User: What chemical problem does this site on a bacterial DUF5615 domain-containing protein pose?

Reply: Its largely helical surface sets long, positively charged side chains beside hydrophobic ones, so an antibody must accommodate charge and bury grease close together. Every structure and outcome here reflects a computed prediction rather than a laboratory measurement.

User: These are the sequences, numbered sequentially along each chain.

Target: MKKILLDENLPKQLKRYFSAKFEVTSVPDLGWQSKKNGELLTALDEAGIDYLLTADKNLRYQQNLEKFNVKIIVLLTFDNRLKNLIAKINEIENKIKEANKSDKIIEIDLRRK

Starting antibody Fv: VH: EVQLVQSGAEVKKPGASVKVSCKASGYSFDDDEMYWVRQAPGQGLEWIGEIFAAVSFTNFNEKFKSRATLTVDTSTSTAYLELSSLRSEDTAVYYCARIQSTDYWGQGTLVTVSS VL: DIQMTQSPSSLSASVGDRVTITCKASQNVYKDLAWFQQKPGKAPKGLIRSISTLDSGVPSRFSGSGSGTDFTLTISSLQPEDFATYYCQQSNSNPVTFGQGTKVEIK

Predicted structure:
């Protein structure tokens, strides 16, 4: 079962809308809100998290991502309100499943209708 | 003031279906999940499923998935639970509830299934 | 399914008593733990969400604590209106599940 962590810029309620194929939690649930990007990546690997889901476009420029096993899923969206993300949940899951295993960064463009 | 008002009690025979309504007022129906929960006499609470009205997204307890349908009519701010192939163990009070920052519950709808 | 087990199943207490109710989850539910109060013939009422956050209008004598799998609801000084059944609920994983309930009765 693959593990997803929702970054704090996403509504944590989104975790219950993912299929049972994923174990999903959030940065606020773990109390990790104060962790900076490098510290967060280390914590993700130590916790065995497979994917970090975020709306923070700047994470894709983080250096030394190859050191970490976690993959970064960047959602490109006009807004990240819960209802808009739920409407796209199947697309998000499908793009995660289709991603190349060697990719460390996966961008999902939700701005299309 | 947020209110959830449910339809009245129902008496059904085994094998029939029931449709319980839940009319919401006093908040944006589109911005929240609606839970459906039941409570058999003298028993605890059991989650049936949920619907997010804005996108008609549903999520079910697997126990009910083949027999339950959750729908909304946003023009009347009304959510519906339909449960088919009723059995005597489906006798319960059925509640609708919203789960956001302040939870609200309907008054409950007693459904009695008996021969 | 995540099982939620409450202890005790019932208790008797007097007005002014401190009451504690425990809830154990069969798996880690992180912070997705809520407490509800239910009086006979009434719908449940939310008391606490996210382990320790009081719902609007809930008296400060109610508090929640715990982490992971072990959680506690505390009523610091029981009032006449607090005689009810209390339920914990997890919403971390589907299906959403409730504890079996704890009935608080007048001694």
């Amino acid at each position: 079962m693959k593990k997803i962590l929702l970054d704090e810029n996403l509504p944590k309620q989104l975790k219950r809308y993912f299929s049972a194929k994923f174990e999903v939690t959030s940065v606020p649930d773990l109390g990790w809100q104060s962790k900076k990007n490098g510290e967060l990546l280390t914590a993700l690997d130590e916790a065995g998290i497979d994917y970090l889901l975020t709306a923070d476009k700047n994470l894709r420029y983080q250096q030394n991502l190859e050191k970490f096993n976690v993959k970064i899923i960047v959602l490109l969206t006009f807004d990240n309100r819960l209802k808009n993300l739920i409407a796209k949940i199947n697309e998000i899951e499908n793009k995660i499943k289709e991603a190349n295993k060697s990719d460390k960064i996966i961008e999902i463009d939700l701005r299309r209708k | 003031e947020v209110q959830l008002v449910q339809s009245g009690a129902e008496v059904k025979k085994p094998g029939a279906s029931v449709k319980v309504s839940c009319k919401a007022s006093g908040y944006s129906f589109d911005d929240d999940e609606m839970y459906w929960v039941r409570q058999a006499p003298g028993q605890g609470l059991e989650w049936i499923g949920e619907i997010f009205a804005a996108v008609s997204f549903t999520n079910f307890n697997e126990k009910f998935k083949s027999r339950a349908t959750l729908t909304v009519d946003t023009s009347t701010s009304t959510a519906y639970l339909e449960l088919s192939s009723l059995r005597s163990e489906d006798t319960a009070v059925y509640y609708c509830a919203r789960i956001q920052s302040t939870d609200y519950w309907g008054q409950g709808t007693l459904v009695t299934v008996s021969s | 399914d995540i099982q939620m087990t409450q202890s005790p199943s019932s208790l008797s207490a007097s007005v002014g008593d401190r009451v504690t109710i425990t809830c154990k989850a069969s798996q880690n539910v992180y912070k997705d733990l809520a407490w509800f109060q239910q009086k006979p013939g009434k719908a449940p009422k939310g008391l606490i969400r996210s382990i320790s956050t009081l719902d609007s209008g809930v008296p400060s004598r109610f508090s929640g604590s715990g982490s992971g799998t072990d959680f506690t609801l505390t009523i610091s000084s029981l009032q006449p209106e607090d005689f009810a059944t209390y339920y914990c609920q997890q919403s971390n994983s589907n299906p959403v599940t409730f504890g079996q309930g704890t009935k608080v009765e007048i001694k």

Is heavy-chain F57L predicted to improve on this starting design?

Reply: No, it is a step backward. Phe57, in CDR-H2, rests against target Tyr17 and Ile86, whereas the leucine candidate has no reliable pose. The broad ring may help seat the loop.

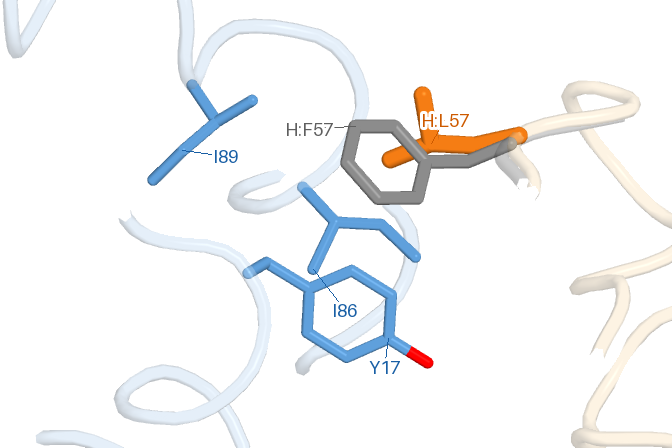
Heavy-chain F57L near target Tyr17, Ile86 and Ile89, with the old side chain gray, the new one orange and target residues blue. In every panel, a dashed line is a polar contact in that particular model; only those that persist from model to model count as bonds in the text.

User: How would you classify the predicted effect of light-chain N92I on binding?

Reply: Greatly decreased. Asn92, in CDR-L3, only grazes target Lys15, Arg16 and Val24, yet isoleucine leaves the complex without a dependable pose. A branched hydrocarbon may suit these charged neighbors poorly.

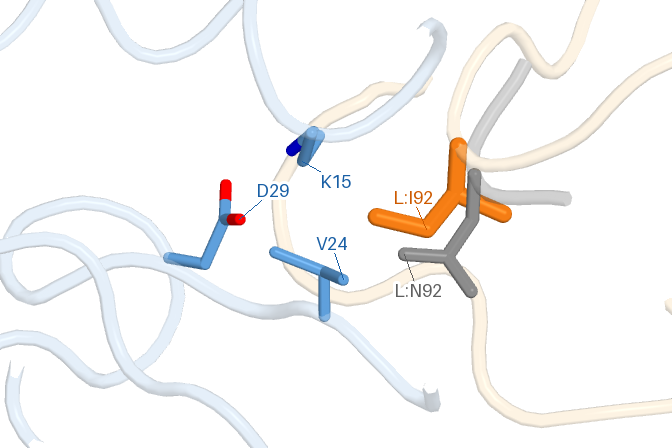
Light-chain N92I near target Lys15, Val24 and Asp29.

User: Does heavy-chain F52L reduce predicted affinity?

Reply: Yes, it seems to fall. Phe52, in CDR-H2, lies against target Tyr17, Leu82, Lys83 and Ile86. The leucine candidate cannot be placed confidently, perhaps because it covers that patch less well.

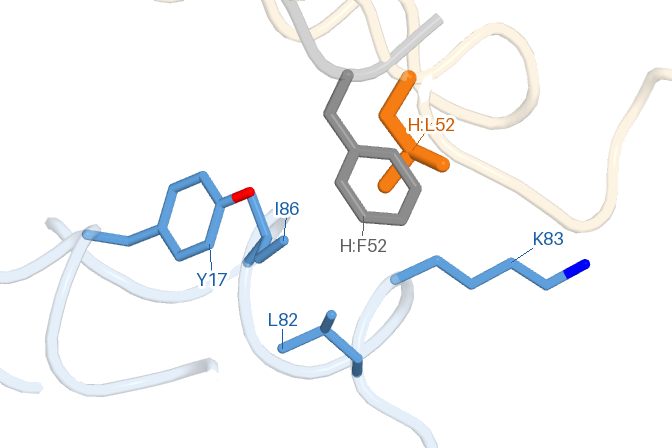
Heavy-chain F52L near target Tyr17, Leu82, Lys83 and Ile86.

User: Is light-chain D32S expected to beat the running best?

Reply: No, they are roughly equal. Asp32, in CDR-L1, forms salt bridges with target Lys12 and Lys15 but sits near the like-charged target Asp29. Serine hydrogen-bonds to Lys15, while the light-chain Ser91 backbone and Asn94 gain contacts with target Arg16. These gains and the relieved repulsion may offset the lost bridges.

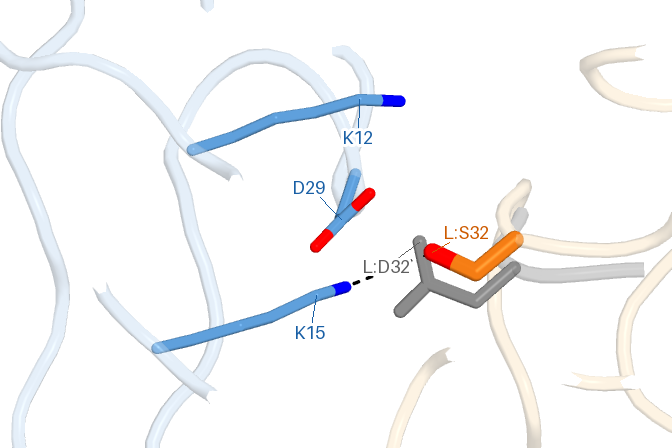
Light-chain D32S near target Lys12, Lys15 and Asp29.

User: What is the predicted effect of heavy-chain E33K/F57W on binding?

Reply: Essentially unchanged. Glu33, in CDR-H1, pairs with target Arg16 and hydrogen-bonds to Tyr17. Lysine instead puts positive charge beside Arg16, and heavy-chain Tyr35 loses its hydrogen bond to that arginine. Trp57 keeps target Tyr17 and Ile86 and adds Ile89. Extra packing might balance poorer electrostatics, but neither substitution is isolated.

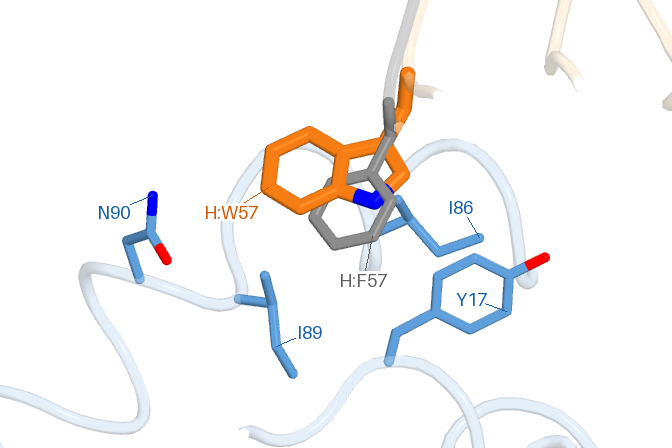
Heavy-chain F57W near target Tyr17, Ile86, Ile89 and Asn90.

User: Does light-chain Y30M weaken predicted binding?

Reply: No, it seems steady. Tyr30, in CDR-L1, leans on target Thr25, Asp29 and Leu30. Methionine keeps the last two, suggesting that a ring is optional here.

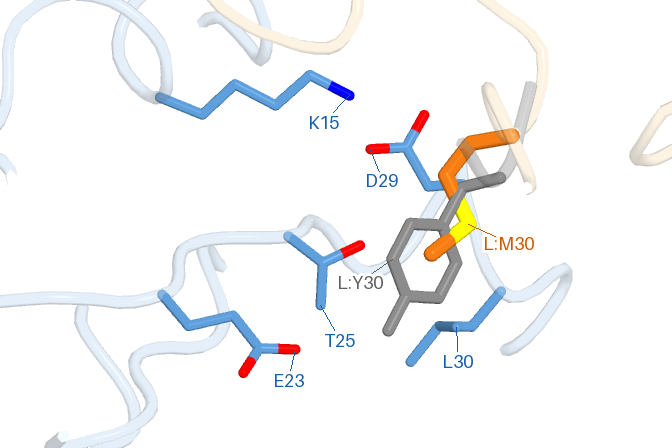
Light-chain Y30M near target Lys15, Glu23, Thr25, Asp29 and Leu30.

User: Is light-chain V96I a predicted improvement?

Reply: Yes, and it becomes the running best. Val96, in CDR-L3, hardly reaches target Arg16, while isoleucine packs against it. Arginine has a hydrocarbon stem and a flat face to cover, and the extra carbon probably closes a gap.

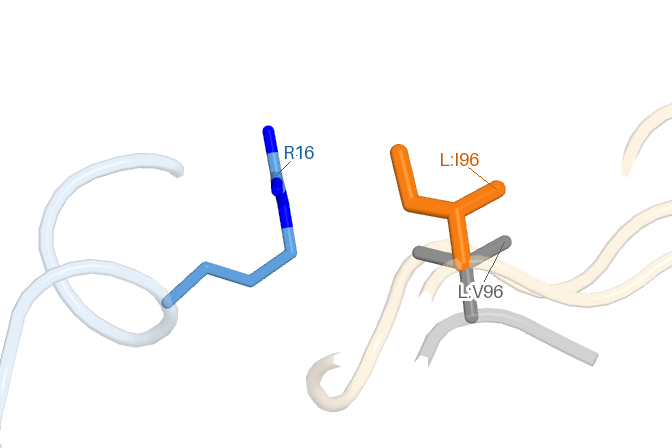
Light-chain V96I beside target Arg16.

User: With Ile96 in place, how would you classify heavy-chain V55M with light-chain K31P?

Reply: Predicted binding decreases. In CDR-H2, methionine contacts target Ala87 just as Val55 now does. In CDR-L1, Lys31 brushes target Pro28 and Asp29, whereas proline brushes Lys12, which gains a hydrogen bond from the light-chain Tyr30 backbone. However, heavy-chain Asp31 loses a salt bridge to target Lys83, and heavy-chain Phe52 loses target Leu82 and Lys83. Those losses may explain the decline, though neither substitution can be singled out.

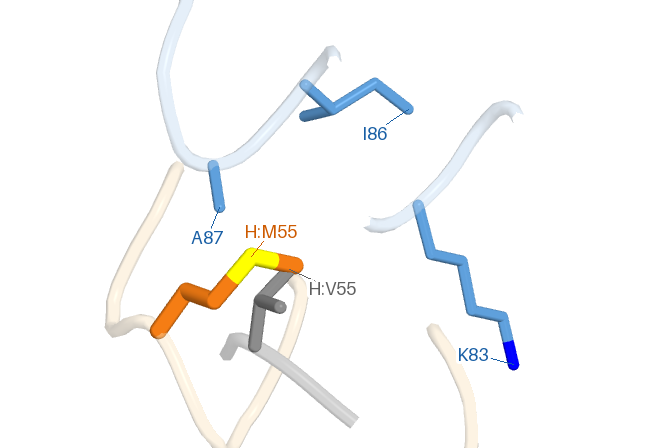
Heavy-chain V55M near target Lys83, Ile86 and Ala87.

User: Does heavy-chain F57L lower predicted affinity on this newer background?

Reply: Yes, it seems to drop again. This time leucine touches target Tyr17 and Ile86 just as phenylalanine does, so the contacts alone don't explain it. A ring may offer a fuller fit.

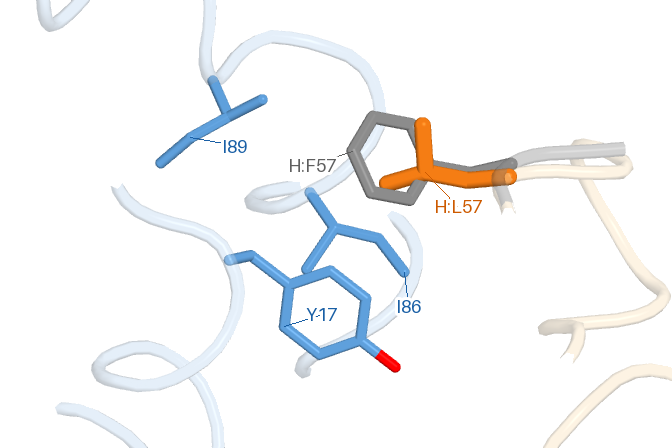
Heavy-chain F57L near target Tyr17, Ile86 and Ile89.

User: Is light-chain S50Q expected to surpass the running best?

Reply: No, it is about level. Ser50, in CDR-L2, skims target Lys12, and the longer glutamine hydrogen-bonds to it. That bond may merely replace one with water.

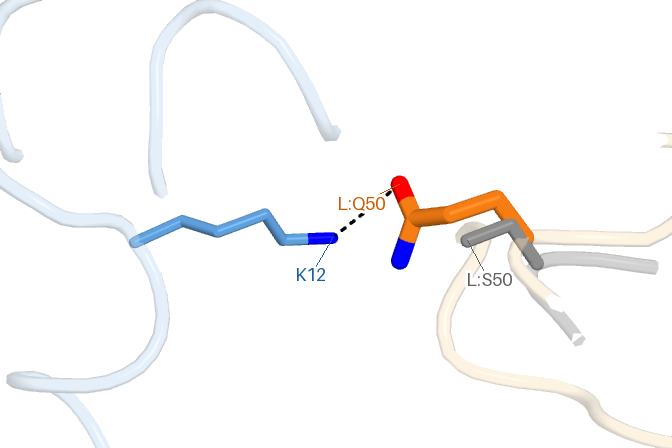
Light-chain S50Q beside target Lys12.

User: How does heavy-chain V55I affect predicted binding?

Reply: It increases, making this the running best. Valine contacts only target Ala87, while isoleucine also reaches Lys83 and Ile86. It probably extends the hydrophobic cover while keeping valine's branched shape.

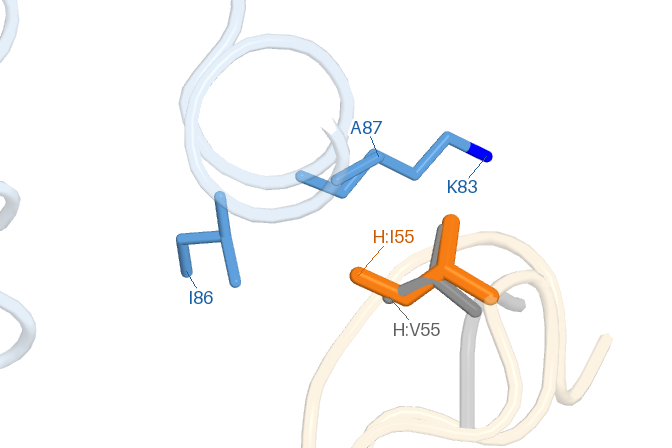
Heavy-chain V55I near target Lys83, Ile86 and Ala87.

User: Does heavy-chain I99L cost any predicted affinity?

Reply: No, it seems to hold. Neither side chain at this CDR-H3 position makes lasting contact with the target, so the swap probably goes unfelt.

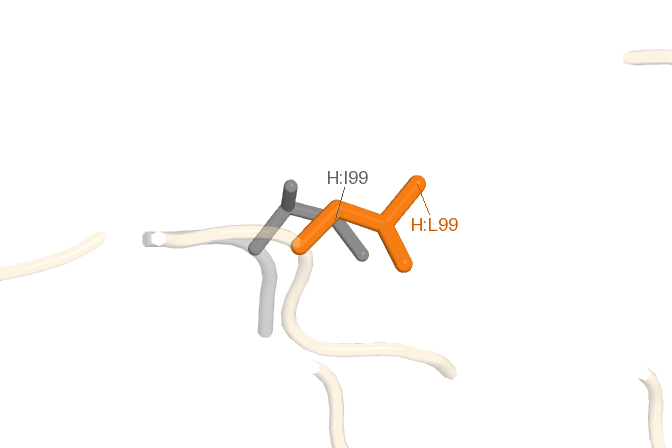
Heavy-chain I99L, with no target residue close enough to draw.

User: Is light-chain D32V predicted to be an advance?

Reply: No, it is a large step backward. Aspartate's salt bridges to target Lys12 and Lys15 give way to no trustworthy pose at all. Since serine is tolerated, the likely need is for a polar group, which valine cannot offer these lysines.

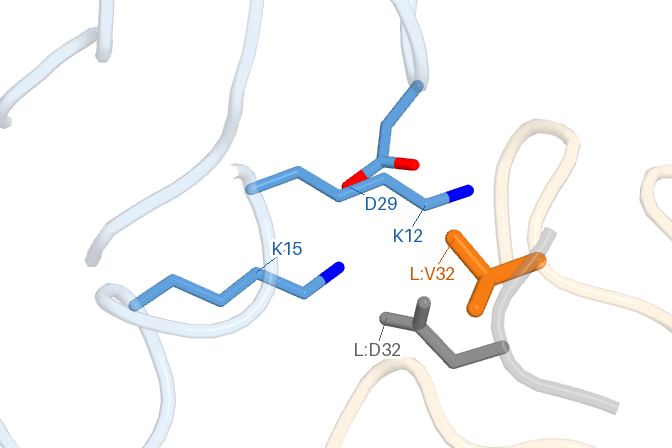
Light-chain D32V near target Lys12, Lys15 and Asp29.

User: How would you classify heavy-chain E33Q with light-chain I51A?

Reply: Predicted binding increases, and both substitutions join the running best. Glu33 by now has no stable target contact, and glutamine only grazes target Tyr17. Light-chain position 51, in CDR-L2, has no stable contact with either side chain. Removing an unpaired charge might help, but the contacts don't explain the gain, and neither substitution earns sole credit.

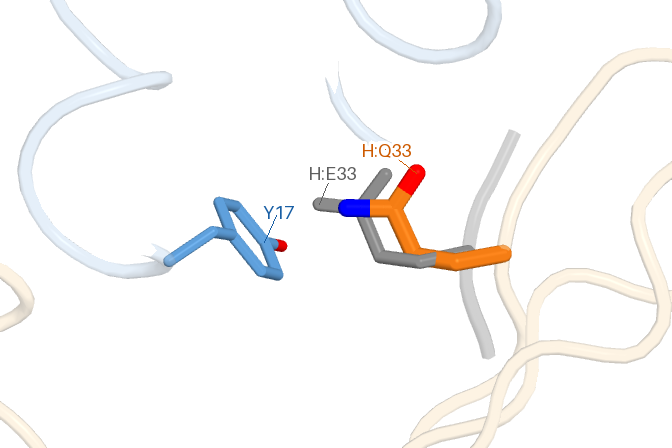
Heavy-chain E33Q beside target Tyr17.

User: Does heavy-chain F52I/A54S reduce predicted affinity?

Reply: No, it seems steady, and the running best stands. Phe52 covers target Tyr17, Lys83 and Ile86, while isoleucine keeps only Lys83. Ser54 hydrogen-bonds to that lysine, which alanine merely brushes. Heavy-chain Asp32 also gains a salt bridge to it, and heavy-chain Gln33 a hydrogen bond to target Tyr17. Polar gains may compensate for lost packing.

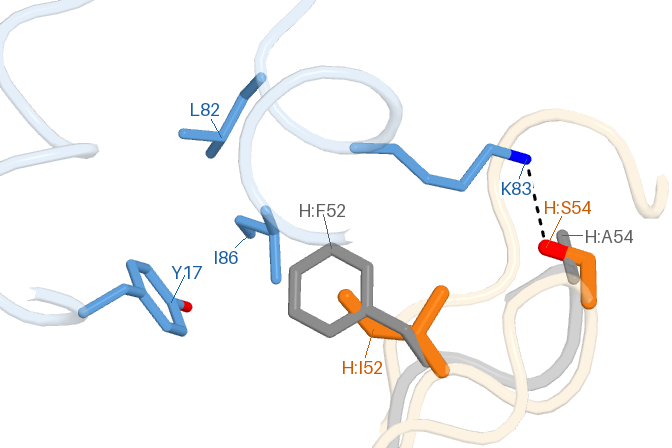
Heavy-chain F52I/A54S near target Tyr17, Leu82, Lys83 and Ile86.

User: Which design comes out best overall?

Reply: The one carrying heavy-chain E33Q/V55I and light-chain I51A/V96I. It is predicted to bind far better than the start, with moderate confidence in the interface.

Final sequence: VH: EVQLVQSGAEVKKPGASVKVSCKASGYSFDDDQMYWVRQAPGQGLEWIGEIFAAISFTNFNEKFKSRATLTVDTSTSTAYLELSSLRSEDTAVYYCARIQSTDYWGQGTLVTVSS VL: DIQMTQSPSSLSASVGDRVTITCKASQNVYKDLAWFQQKPGKAPKGLIRSASTLDSGVPSRFSGSGSGTDFTLTISSLQPEDFATYYCQQSNSNPITFGQGTKVEIK

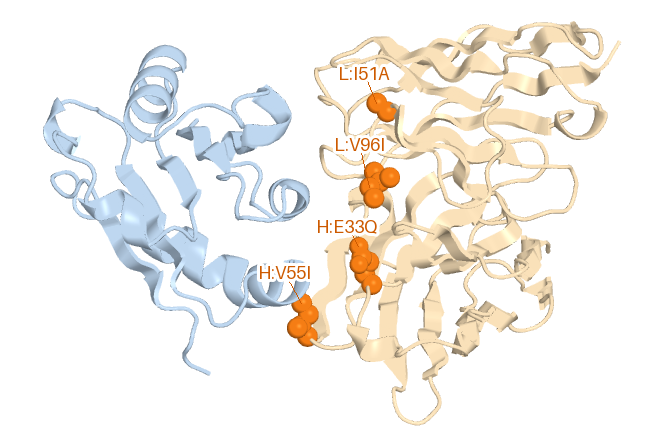
The whole final complex, with the target pale blue, the binder pale orange and side chains that differ from the start as orange spheres.

User: What does this target want from a binder?

Reply: The predictions favor hydrophobic cover over target Tyr17, Lys83, Ile86 and Ala87, supplied by heavy-chain Phe52, Ile55 and Phe57. Around target Arg16, they favor a salt bridge from heavy-chain Glu50, hydrogen bonds from light-chain Asn94 and packing from light-chain Ile96. Near target Lys12 and Lys15, they favor polar partners: aspartate or serine at light-chain 32 and asparagine at light-chain 92, which hydrogen-bonds to Lys15 in the final model. Light-chain 30 accepts tyrosine or methionine.

They disfavor leucine in place of either heavy-chain ring and, most strongly, branched hydrophobic side chains at light-chain 32 and 92. The modelled gains that can be traced to a single substitution come from adding one carbon where a valine already faces the target.